Variants of a minibinder against a gamma-glutamylcyclotransferase family protein

The starting design is an 87-residue minibinder that lays its first and fourth helices against the target, a gamma-glutamylcyclotransferase family protein from Cytophagales. All structures and binding outcomes here are computed, not measured.

Target sequence: MSEYLFTYGTLMKGFDNPFARILQDASEYAGDGHFPGLLYLVSWYPGAVYLEQNPSKVYGEIYKLSEQKELLKQLDEYEDVFEDEKESLYLRKVVPVTRTDGKIIHCWAYLYNQQVHDLPVIPEGDFKKISL

Starting design: NKKLTLLIKVFRRGKRFIELQDNPPAKELVEVMSKIVEDPKSSSELIEELSKKLKDYKEKAPDNFNNRLIIELAKFVIEVSLELMAQ

A model of the two together, with the target as the first chain:
């Protein structure tokens, strides 16, 4: 069970919402990083898939969690993570994240669990860089 | 109906994103969107109301990433609801 969360969407620094505030209050920023995959735009929010050998990267922020059981339960609610995986909007999985200093940290990440074939790819892999 | 399911899921996430913000104009958008999502095929007047409120929101809200995301949610609700009405 990892003590780290990697976030690439509306939970990152600079978003004014209650779940981003809950994360900031219960964790410590541990750097920027990326994992191999594709970042899709789902209407107004991002969804990433993990693709181990993919040349594209999903960029985001790493947080060390202080109260991870309670925090992840709250974030799972926000991310529509259910016991029935078929109904879940996201799945919470552990992925290897490369931090900007090159260190690999195994982090929880919310991976998109709905079809993506009609969704636009965010080519930069970085939600903060989209042009809206 | 896949479009209706998508509308509900995308809106529900957007509602959570907005409801605990200190942003009363965005909460007014959510109130109208909630009514549309309950019955999109019969929501012509509500869609017009949402469009007017969205125009006002665009003119008055600070231009930041948070508010751009709120605008994209409202556009999505309008667009998909119009598509559902055309079925």
């Amino acid at each position: 069970m990892s003590e780290y969360l990697f976030t690439y969407g509306t939970l990152m620094k600079g978003f004014d919402n209650p779940f981003a505030r809950i994360l900031q209050d219960a964790s410590e920023y541990a750097g920027d990083g990326h994992f191999p995959g594709l970042l899709y735009l789902v209407s107004w929010y991002p969804g990433a898939v993990y693709l181990e050998q993919n040349p594209s990267k999903v960029y985001g922020e790493i947080y060390k969690l202080s109260e991870q059981k309670e925090l992840l339960k709250q974030l799972d609610e926000y991310e529509d993570v259910f016991e029935d995986e078929k109904e879940s909007l996201y799945l919470r999985k552990v992925v290897p994240v490369t931090r900007t200093d090159g260190k690999i940290i195994h982090c929880w990440a919310y991976l998109y669990n709905q079809q993506v074939h009609d969704l636009p790819v965010i080519p930069e892999g970085d939600f903060k860089k989209i042009s809206l | 109906n896949k479009k209706l399911t998508l509308l509900i899921k995308v809106f529900r996430r957007g509602k959570r994103f907005i409801e605990l913000q200190d942003n009363p104009p965005a909460k007014e958008l959510v109130e109208v969107m909630s009514k549309i999502v309950e019955d999109p095929k019969s929501s012509s007047e509500l869609i017009e109301e949402l469009s007017k409120k969205l125009k006002d929101y665009k003119e008055k809200a600070p231009d930041n990433f948070n508010n751009r995301l709120i605008i994209e949610l409202a556009k999505f609700v309008i667009e998909v609801s119009l598509e559902l009405m055309a079925q």

On binder helix 1, Arg12, Arg13 and Arg16 face the target's acidic stretch from Glu77 to Asp80, while Val10 and Phe17 meet target Trp44. On helix 4, Leu69, Glu72 and Leu73 gather around the same tryptophan, and Phe65 lies against a hydrophobic patch of target Phe15, Phe127, Ile130 and Leu132. Each design makes replacements in the baseline, the best binder so far, and is compared with it.

1. What does Arg16Lys do to binding? Prediction: affinity increases, and this becomes the baseline. The lysine keeps the salt bridge to target Asp80, the hydrogen bond to the Glu77 backbone and the contact with Tyr78, giving up only a bond to the Tyr78 backbone. That bond appears dispensable, though the contacts do not explain the gain.

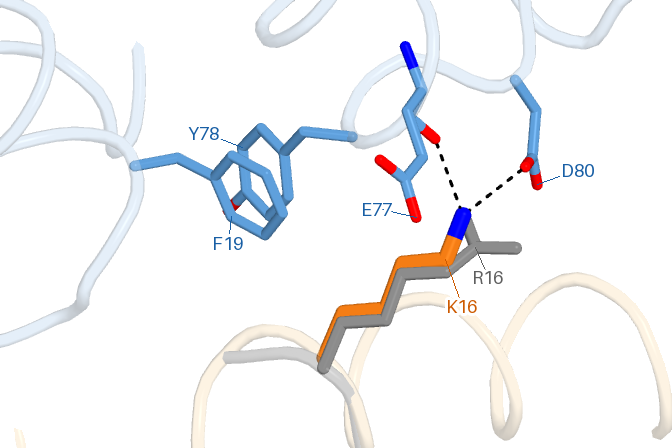
Arg16Lys is shown with the old side chain in gray, the new one in orange and target residues, including Glu77, Tyr78 and Asp80, in blue. Here and below, any dashes link polar atoms that lie close in one sampled model; the discussion ignores those that don't recur across predictions.

2. How does Leu20Ile + Phe65Tyr fare? Prediction: affinity decreases sharply. In a binder loop, Ile20 keeps target Pro18 and adds Phe19, but loses a backbone hydrogen bond to target Arg21. Tyr65 retains only Phe15 of the target's hydrophobic patch. Its hydroxyl may suit that surface poorly, but this design cannot separate the two replacements.

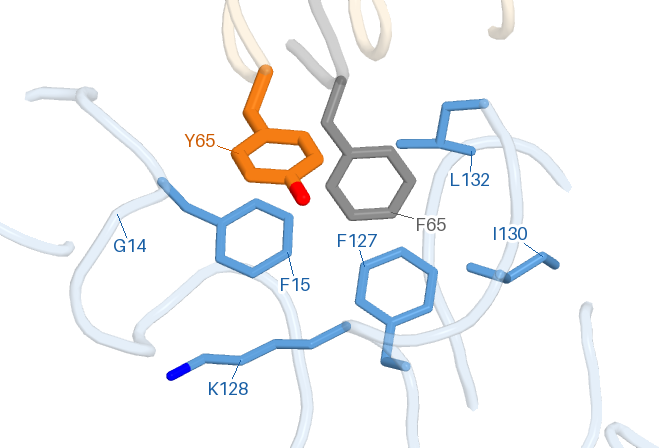
Phe65Tyr is shown beside target Phe15, Phe127, Ile130 and Leu132.

3. What follows from Lys9Arg, on helix 1? Prediction: affinity increases, and Arg9 is carried forward. The lysine only hydrogen-bonds to target Gln114. Arginine keeps that bond, rests against Gln114 and forms a salt bridge with target Glu87. Its longer reach and broad guanidinium group probably let it engage both neighbours at once.

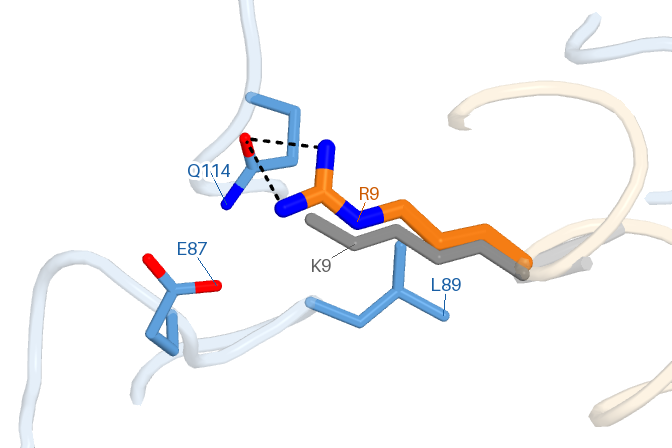
Lys9Arg is shown with target Glu87, Leu89 and Gln114.

4. What about Arg9Tyr at the same position? Prediction: affinity is about unchanged, so Arg9 stays. Tyrosine trades the salt bridge for a hydrogen bond to the backbone of target Glu87, and lies against Leu89 and Gln114 without bonding to the latter. Positive charge therefore seems optional if the side chain spans this surface.

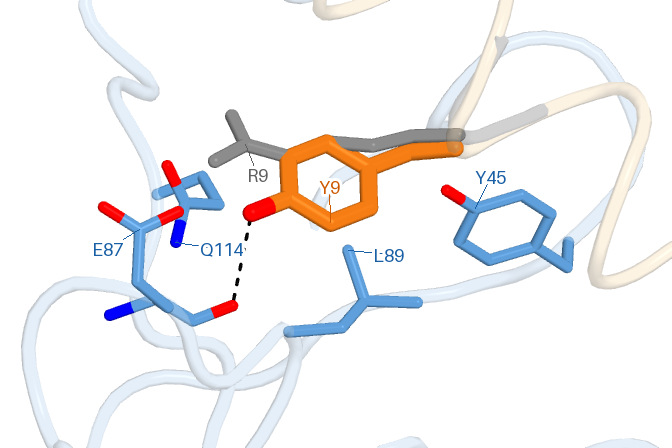
Arg9Tyr is shown among target Tyr45, Glu87, Leu89 and Gln114.

5. How does binding respond to Phe65His? Prediction: there is a large decrease in affinity. Histidine touches target Gly14 and Phe15 but leaves Phe127, Ile130 and Leu132, and binder Leu69 also loses target Leu132. The smaller, more polar ring is likely a poor cover for this nonpolar patch.

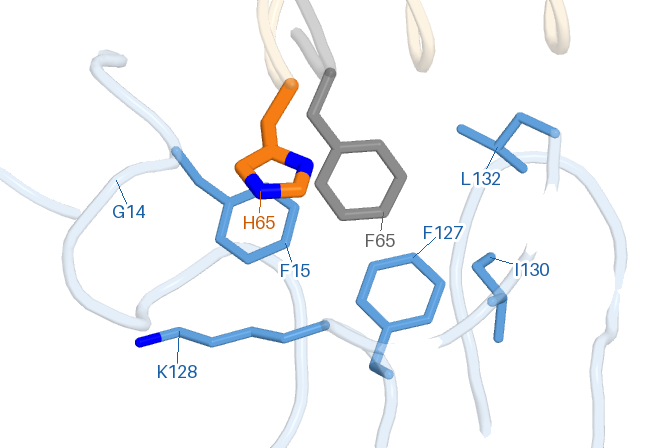
Phe65His is shown with target Gly14, Phe15, Phe127, Ile130 and Leu132.

6. What is the effect of Phe65Ile? Prediction: affinity decreases. Isoleucine is hydrophobic, yet of the phenylalanine's partners it reaches only target Phe15. This suggests that shape and reach matter at binder position 65 along with nonpolar character.

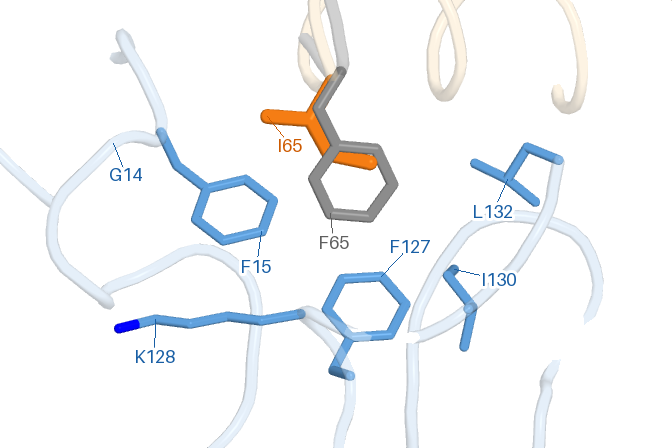
Phe65Ile is shown near target Phe15, Phe127, Ile130 and Leu132.

7. What happens with Arg13Lys, on helix 1? Prediction: affinity increases, and Lys13 joins the baseline. Lysine preserves the salt bridge to target Glu79 and the contacts with Trp44, Tyr45, Tyr78 and Tyr90. It adds target Leu89 and drops a hydrogen bond to the Tyr78 backbone. A slimmer chain may fit this aromatic pocket more easily while still delivering a positive charge.

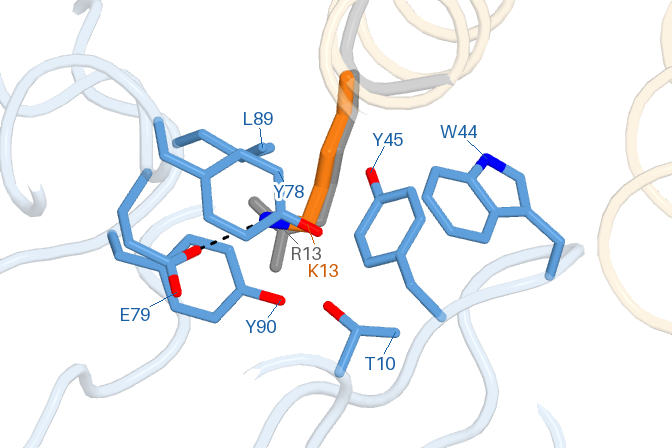
Arg13Lys is shown among target Trp44, Tyr45, Tyr78, Glu79, Leu89 and Tyr90.

8. How does Lys13Met compare? Prediction: affinity decreases steeply. Methionine touches all the same target residues as lysine but cannot form the salt bridge with Glu79. Since the two side chains are similar in size, the missing charge is the likely cause. Filling the pocket does not appear to be enough.

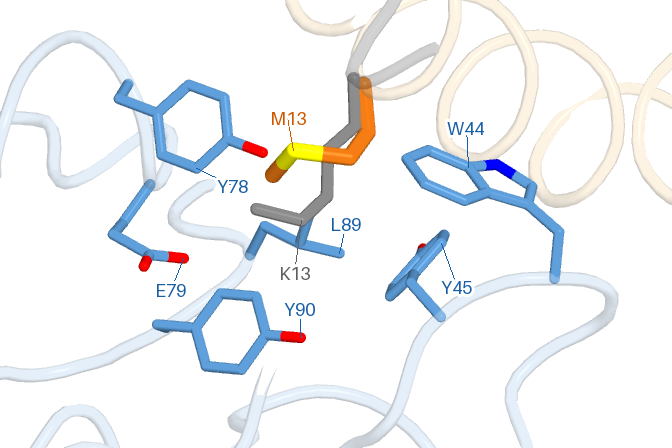
Lys13Met is shown with target Trp44, Tyr45, Tyr78, Glu79 and Tyr90.

9. What does Phe65Tyr do alone? Prediction: affinity decreases. Like histidine, tyrosine sits by target Gly14 and Phe15 and loses Phe127, Ile130 and Leu132. Binder Gln21 also loses its hydrogen bond to the backbone of target Asp16. The cost of burying a hydroxyl may steer the ring off the patch.

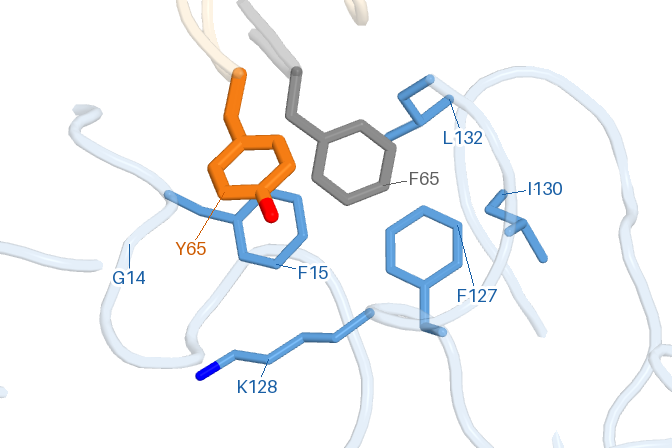
Phe65Tyr is shown with target Gly14, Phe15, Phe127, Ile130 and Leu132.

10. And Arg12His + Phe65Tyr? Prediction: the pair decreases affinity. His12 only grazes target Asp80, where arginine makes a salt bridge. Tyr65 finds a hydrogen bond to the backbone of target Lys128 but again leaves most of the patch. Because Phe65Tyr is unfavorable alone, the cost of His12 remains uncertain.

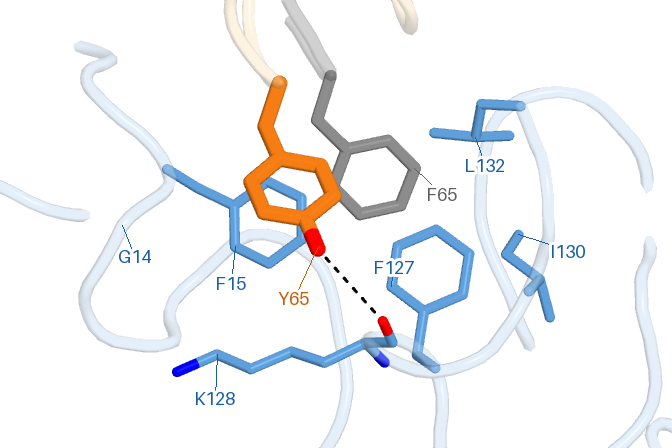
Phe65Tyr is shown beside target Phe15, Phe127, Lys128 and Leu132.

11. What comes of Arg9Asp + Arg68Thr? Prediction: affinity decreases. Asp9 keeps contact with target Leu89 but loses Glu87 and Gln114, while Thr68, on helix 4, still touches target Leu132. A short acidic side chain near the target's glutamate is the more plausible cause, although neither replacement is tested alone.

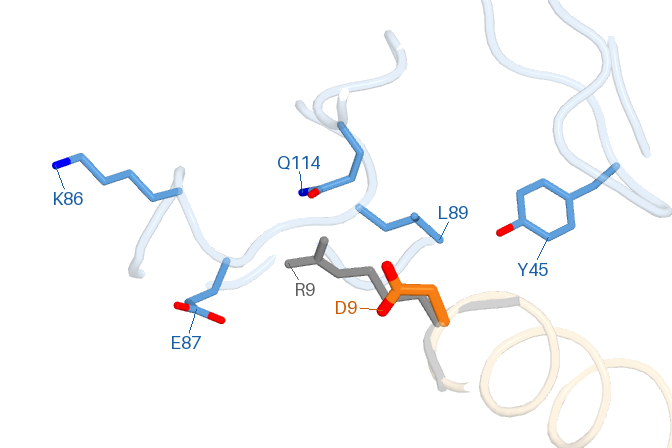
Arg9Asp is shown with target Lys86, Glu87, Leu89 and Gln114.

12. How does Val10Arg, on helix 1, affect binding? Prediction: a decrease in affinity results. Arginine keeps the backbone hydrogen bond to target Trp44 and the contact with Tyr45, adds Val42, and hydrogen-bonds to Ser43 where valine simply rests against it. These contacts do not explain the loss, though confining a long, charged side chain may be costly.

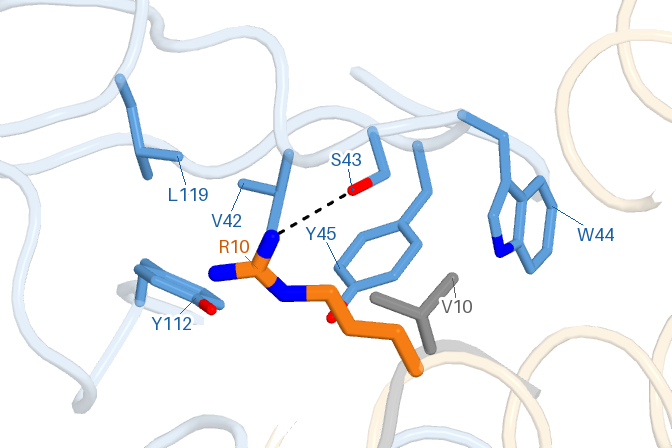
Val10Arg is shown against target Val42, Ser43, Trp44 and Tyr45.

13. What does Leu73Tyr change? Prediction: affinity decreases. Either side chain touches target Trp44 from helix 4, but with tyrosine present, binder Val10 loses its backbone hydrogen bond to that residue. The bulkier ring may disturb how the two helices sit around the tryptophan.

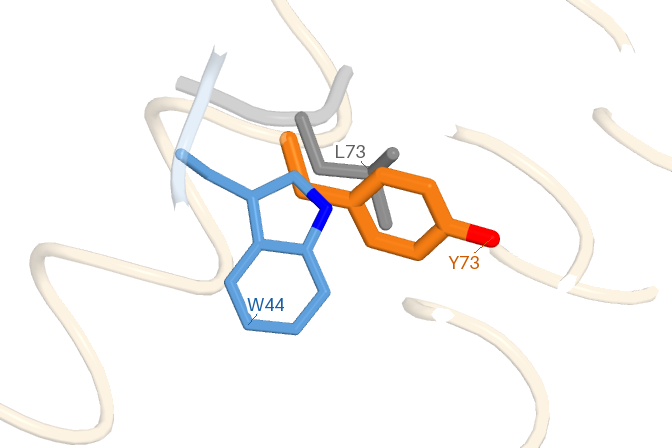
Leu73Tyr is shown next to target Trp44.

14. How does Phe17Leu + Leu69Pro turn out? Prediction: affinity decreases greatly. Leu17 keeps target Asn17 and Trp44 and exchanges Thr10 for Tyr78. Pro69 keeps target Trp44 but loses Phe15, Phe127 and Leu132. Proline lacks the backbone NH that a helix relies on and may distort helix 4, although this pair alone cannot assign the blame.

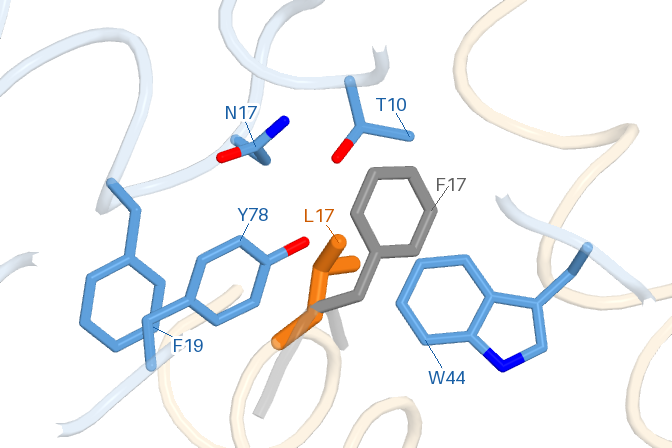
Phe17Leu is shown with target Thr10, Asn17, Trp44 and Tyr78.

15. What is the result of Lys13Trp? Prediction: affinity decreases by a wide margin. The binder cannot be placed reliably on the target, so there are no new contacts to interpret. Tryptophan cannot replace the salt bridge to target Glu79, and it is probably too bulky for the pocket.

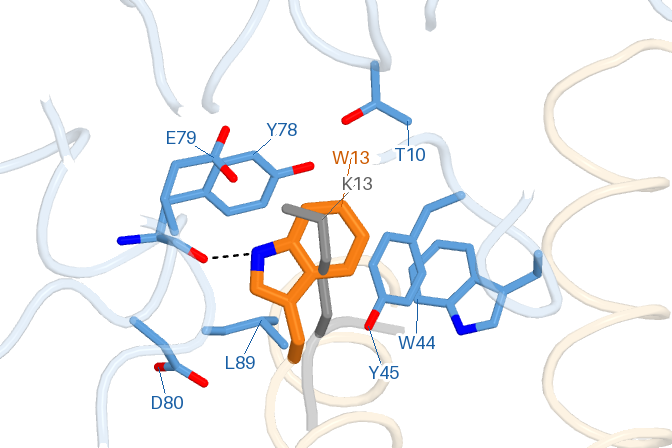
Lys13Trp is shown with target Trp44, Tyr45, Tyr78 and Glu79.

16. Where does Phe65Met + Phe76Ser leave binding? Prediction: affinity stays about level, and the baseline stands. Met65 touches only target Phe15, while Ser76, on helix 4, turns a packing contact with target Ser43 into a hydrogen bond. Other retreats from the patch are unfavorable, so Ser76 may be offsetting a loss, or methionine may simply be better tolerated.

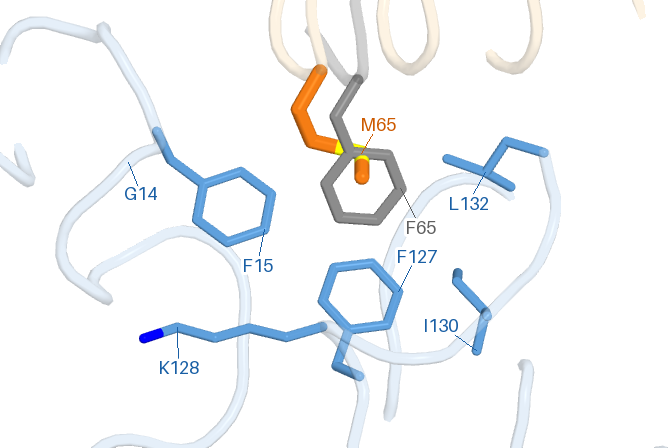
Phe65Met is shown near target Phe15, Phe127, Ile130 and Leu132.

17. What does Phe17Leu do by itself? Prediction: affinity is essentially unchanged, and Phe17 stays. Leucine again holds target Asn17 and Trp44 and trades Thr10 for Tyr78, so an aromatic ring seems unnecessary here. This points to Leu69Pro as the main source of the loss in design 14.

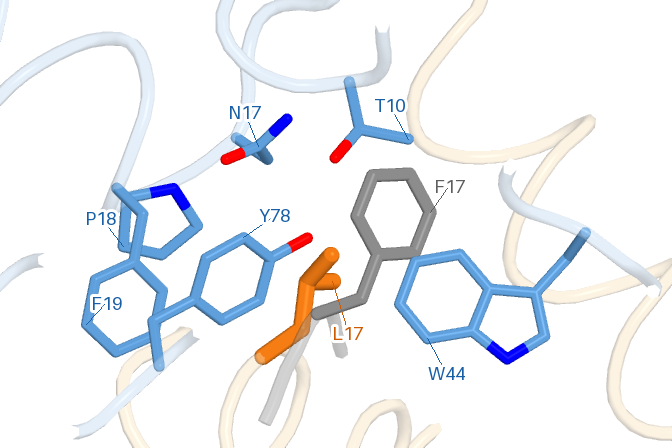
Phe17Leu is shown among target Thr10, Asn17, Phe19, Trp44 and Tyr78.

18. How does Glu72Phe + Phe76Gln fare? Prediction: affinity increases, and both replacements enter the baseline. Phe72 keeps the glutamate's contacts with target Trp44 and Leu132 and adds Ser43. Gln76 hydrogen-bonds to that serine, which the old phenylalanine only leans on. Helix 4 plausibly now matches its neighbours better, with a ring beside nonpolar side chains and an amide beside a polar one, but neither replacement can take the credit alone.

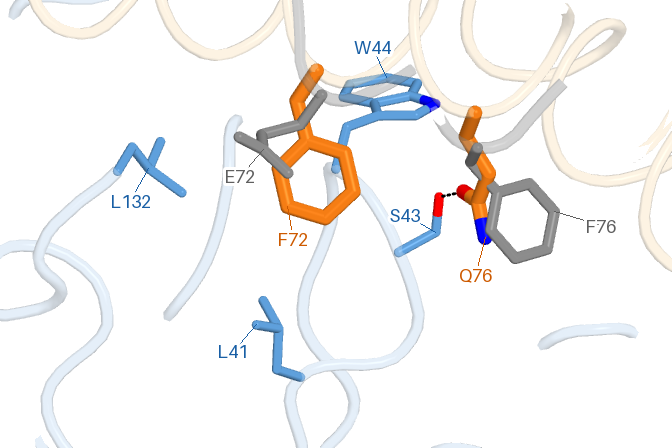
Glu72Phe + Phe76Gln is shown with target Leu41, Ser43, Trp44 and Leu132.

19. What happens with Leu69Ala? Prediction: affinity holds roughly steady, so Leu69 remains. Alanine keeps target Trp44 and loses Phe15, Phe127 and Leu132, just as proline does. Alanine suits a helix, which suggests that proline's trouble lies in the backbone, although the baseline now also has Phe72 nearby.

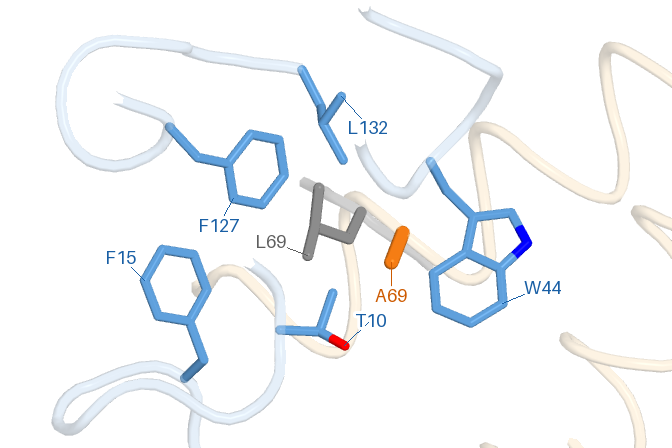
Leu69Ala is shown with target Phe15, Trp44, Phe127 and Leu132.

The best overall is design 18, which carries Lys9Arg + Arg13Lys + Arg16Lys + Glu72Phe + Phe76Gln. Its predicted affinity is far higher than that of the starting design, and its interface is modelled with confidence.

Final design: NKKLTLLIRVFRKGKKFIELQDNPPAKELVEVMSKIVEDPKSSSELIEELSKKLKDYKEKAPDNFNNRLIIFLAKQVIEVSLELMAQ

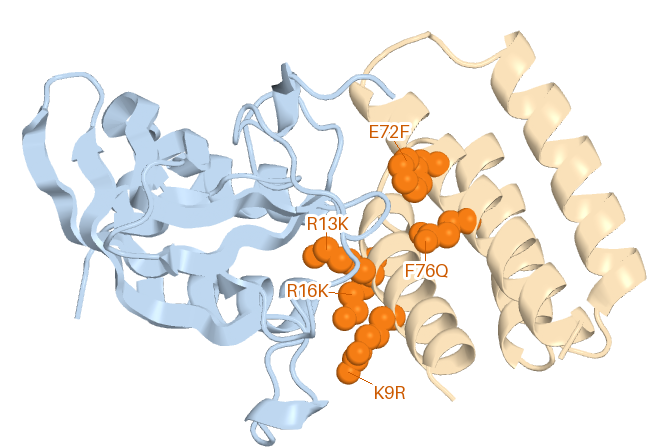
The whole final complex is shown with the target in pale blue, the binder in pale orange and the side chains that differ from the start as orange spheres.

On helix 1, the predictions favor positive side chains facing the target's acidic stretch. The clearest preference is lysine at binder position 13, passing among aromatic rings to target Glu79. Lysine is also favored over arginine at position 16, which shares target Asp80 with binder Arg12. Position 9 does best with a large side chain lying against target Gln114, either arginine or tyrosine, and position 17 accepts phenylalanine or leucine beside target Trp44.

On helix 4, they favor phenylalanine at position 65, spanning the target's hydrophobic patch, and binder Phe72 together with Gln76 against target Trp44 and Ser43. Position 69 tolerates leucine or alanine. They disfavor uncharged or oversized residues at 13, histidine, tyrosine or isoleucine at 65, arginine at 10 and tyrosine at 73. On the weaker evidence of paired replacements, they also argue against aspartate at 9 and proline at 69.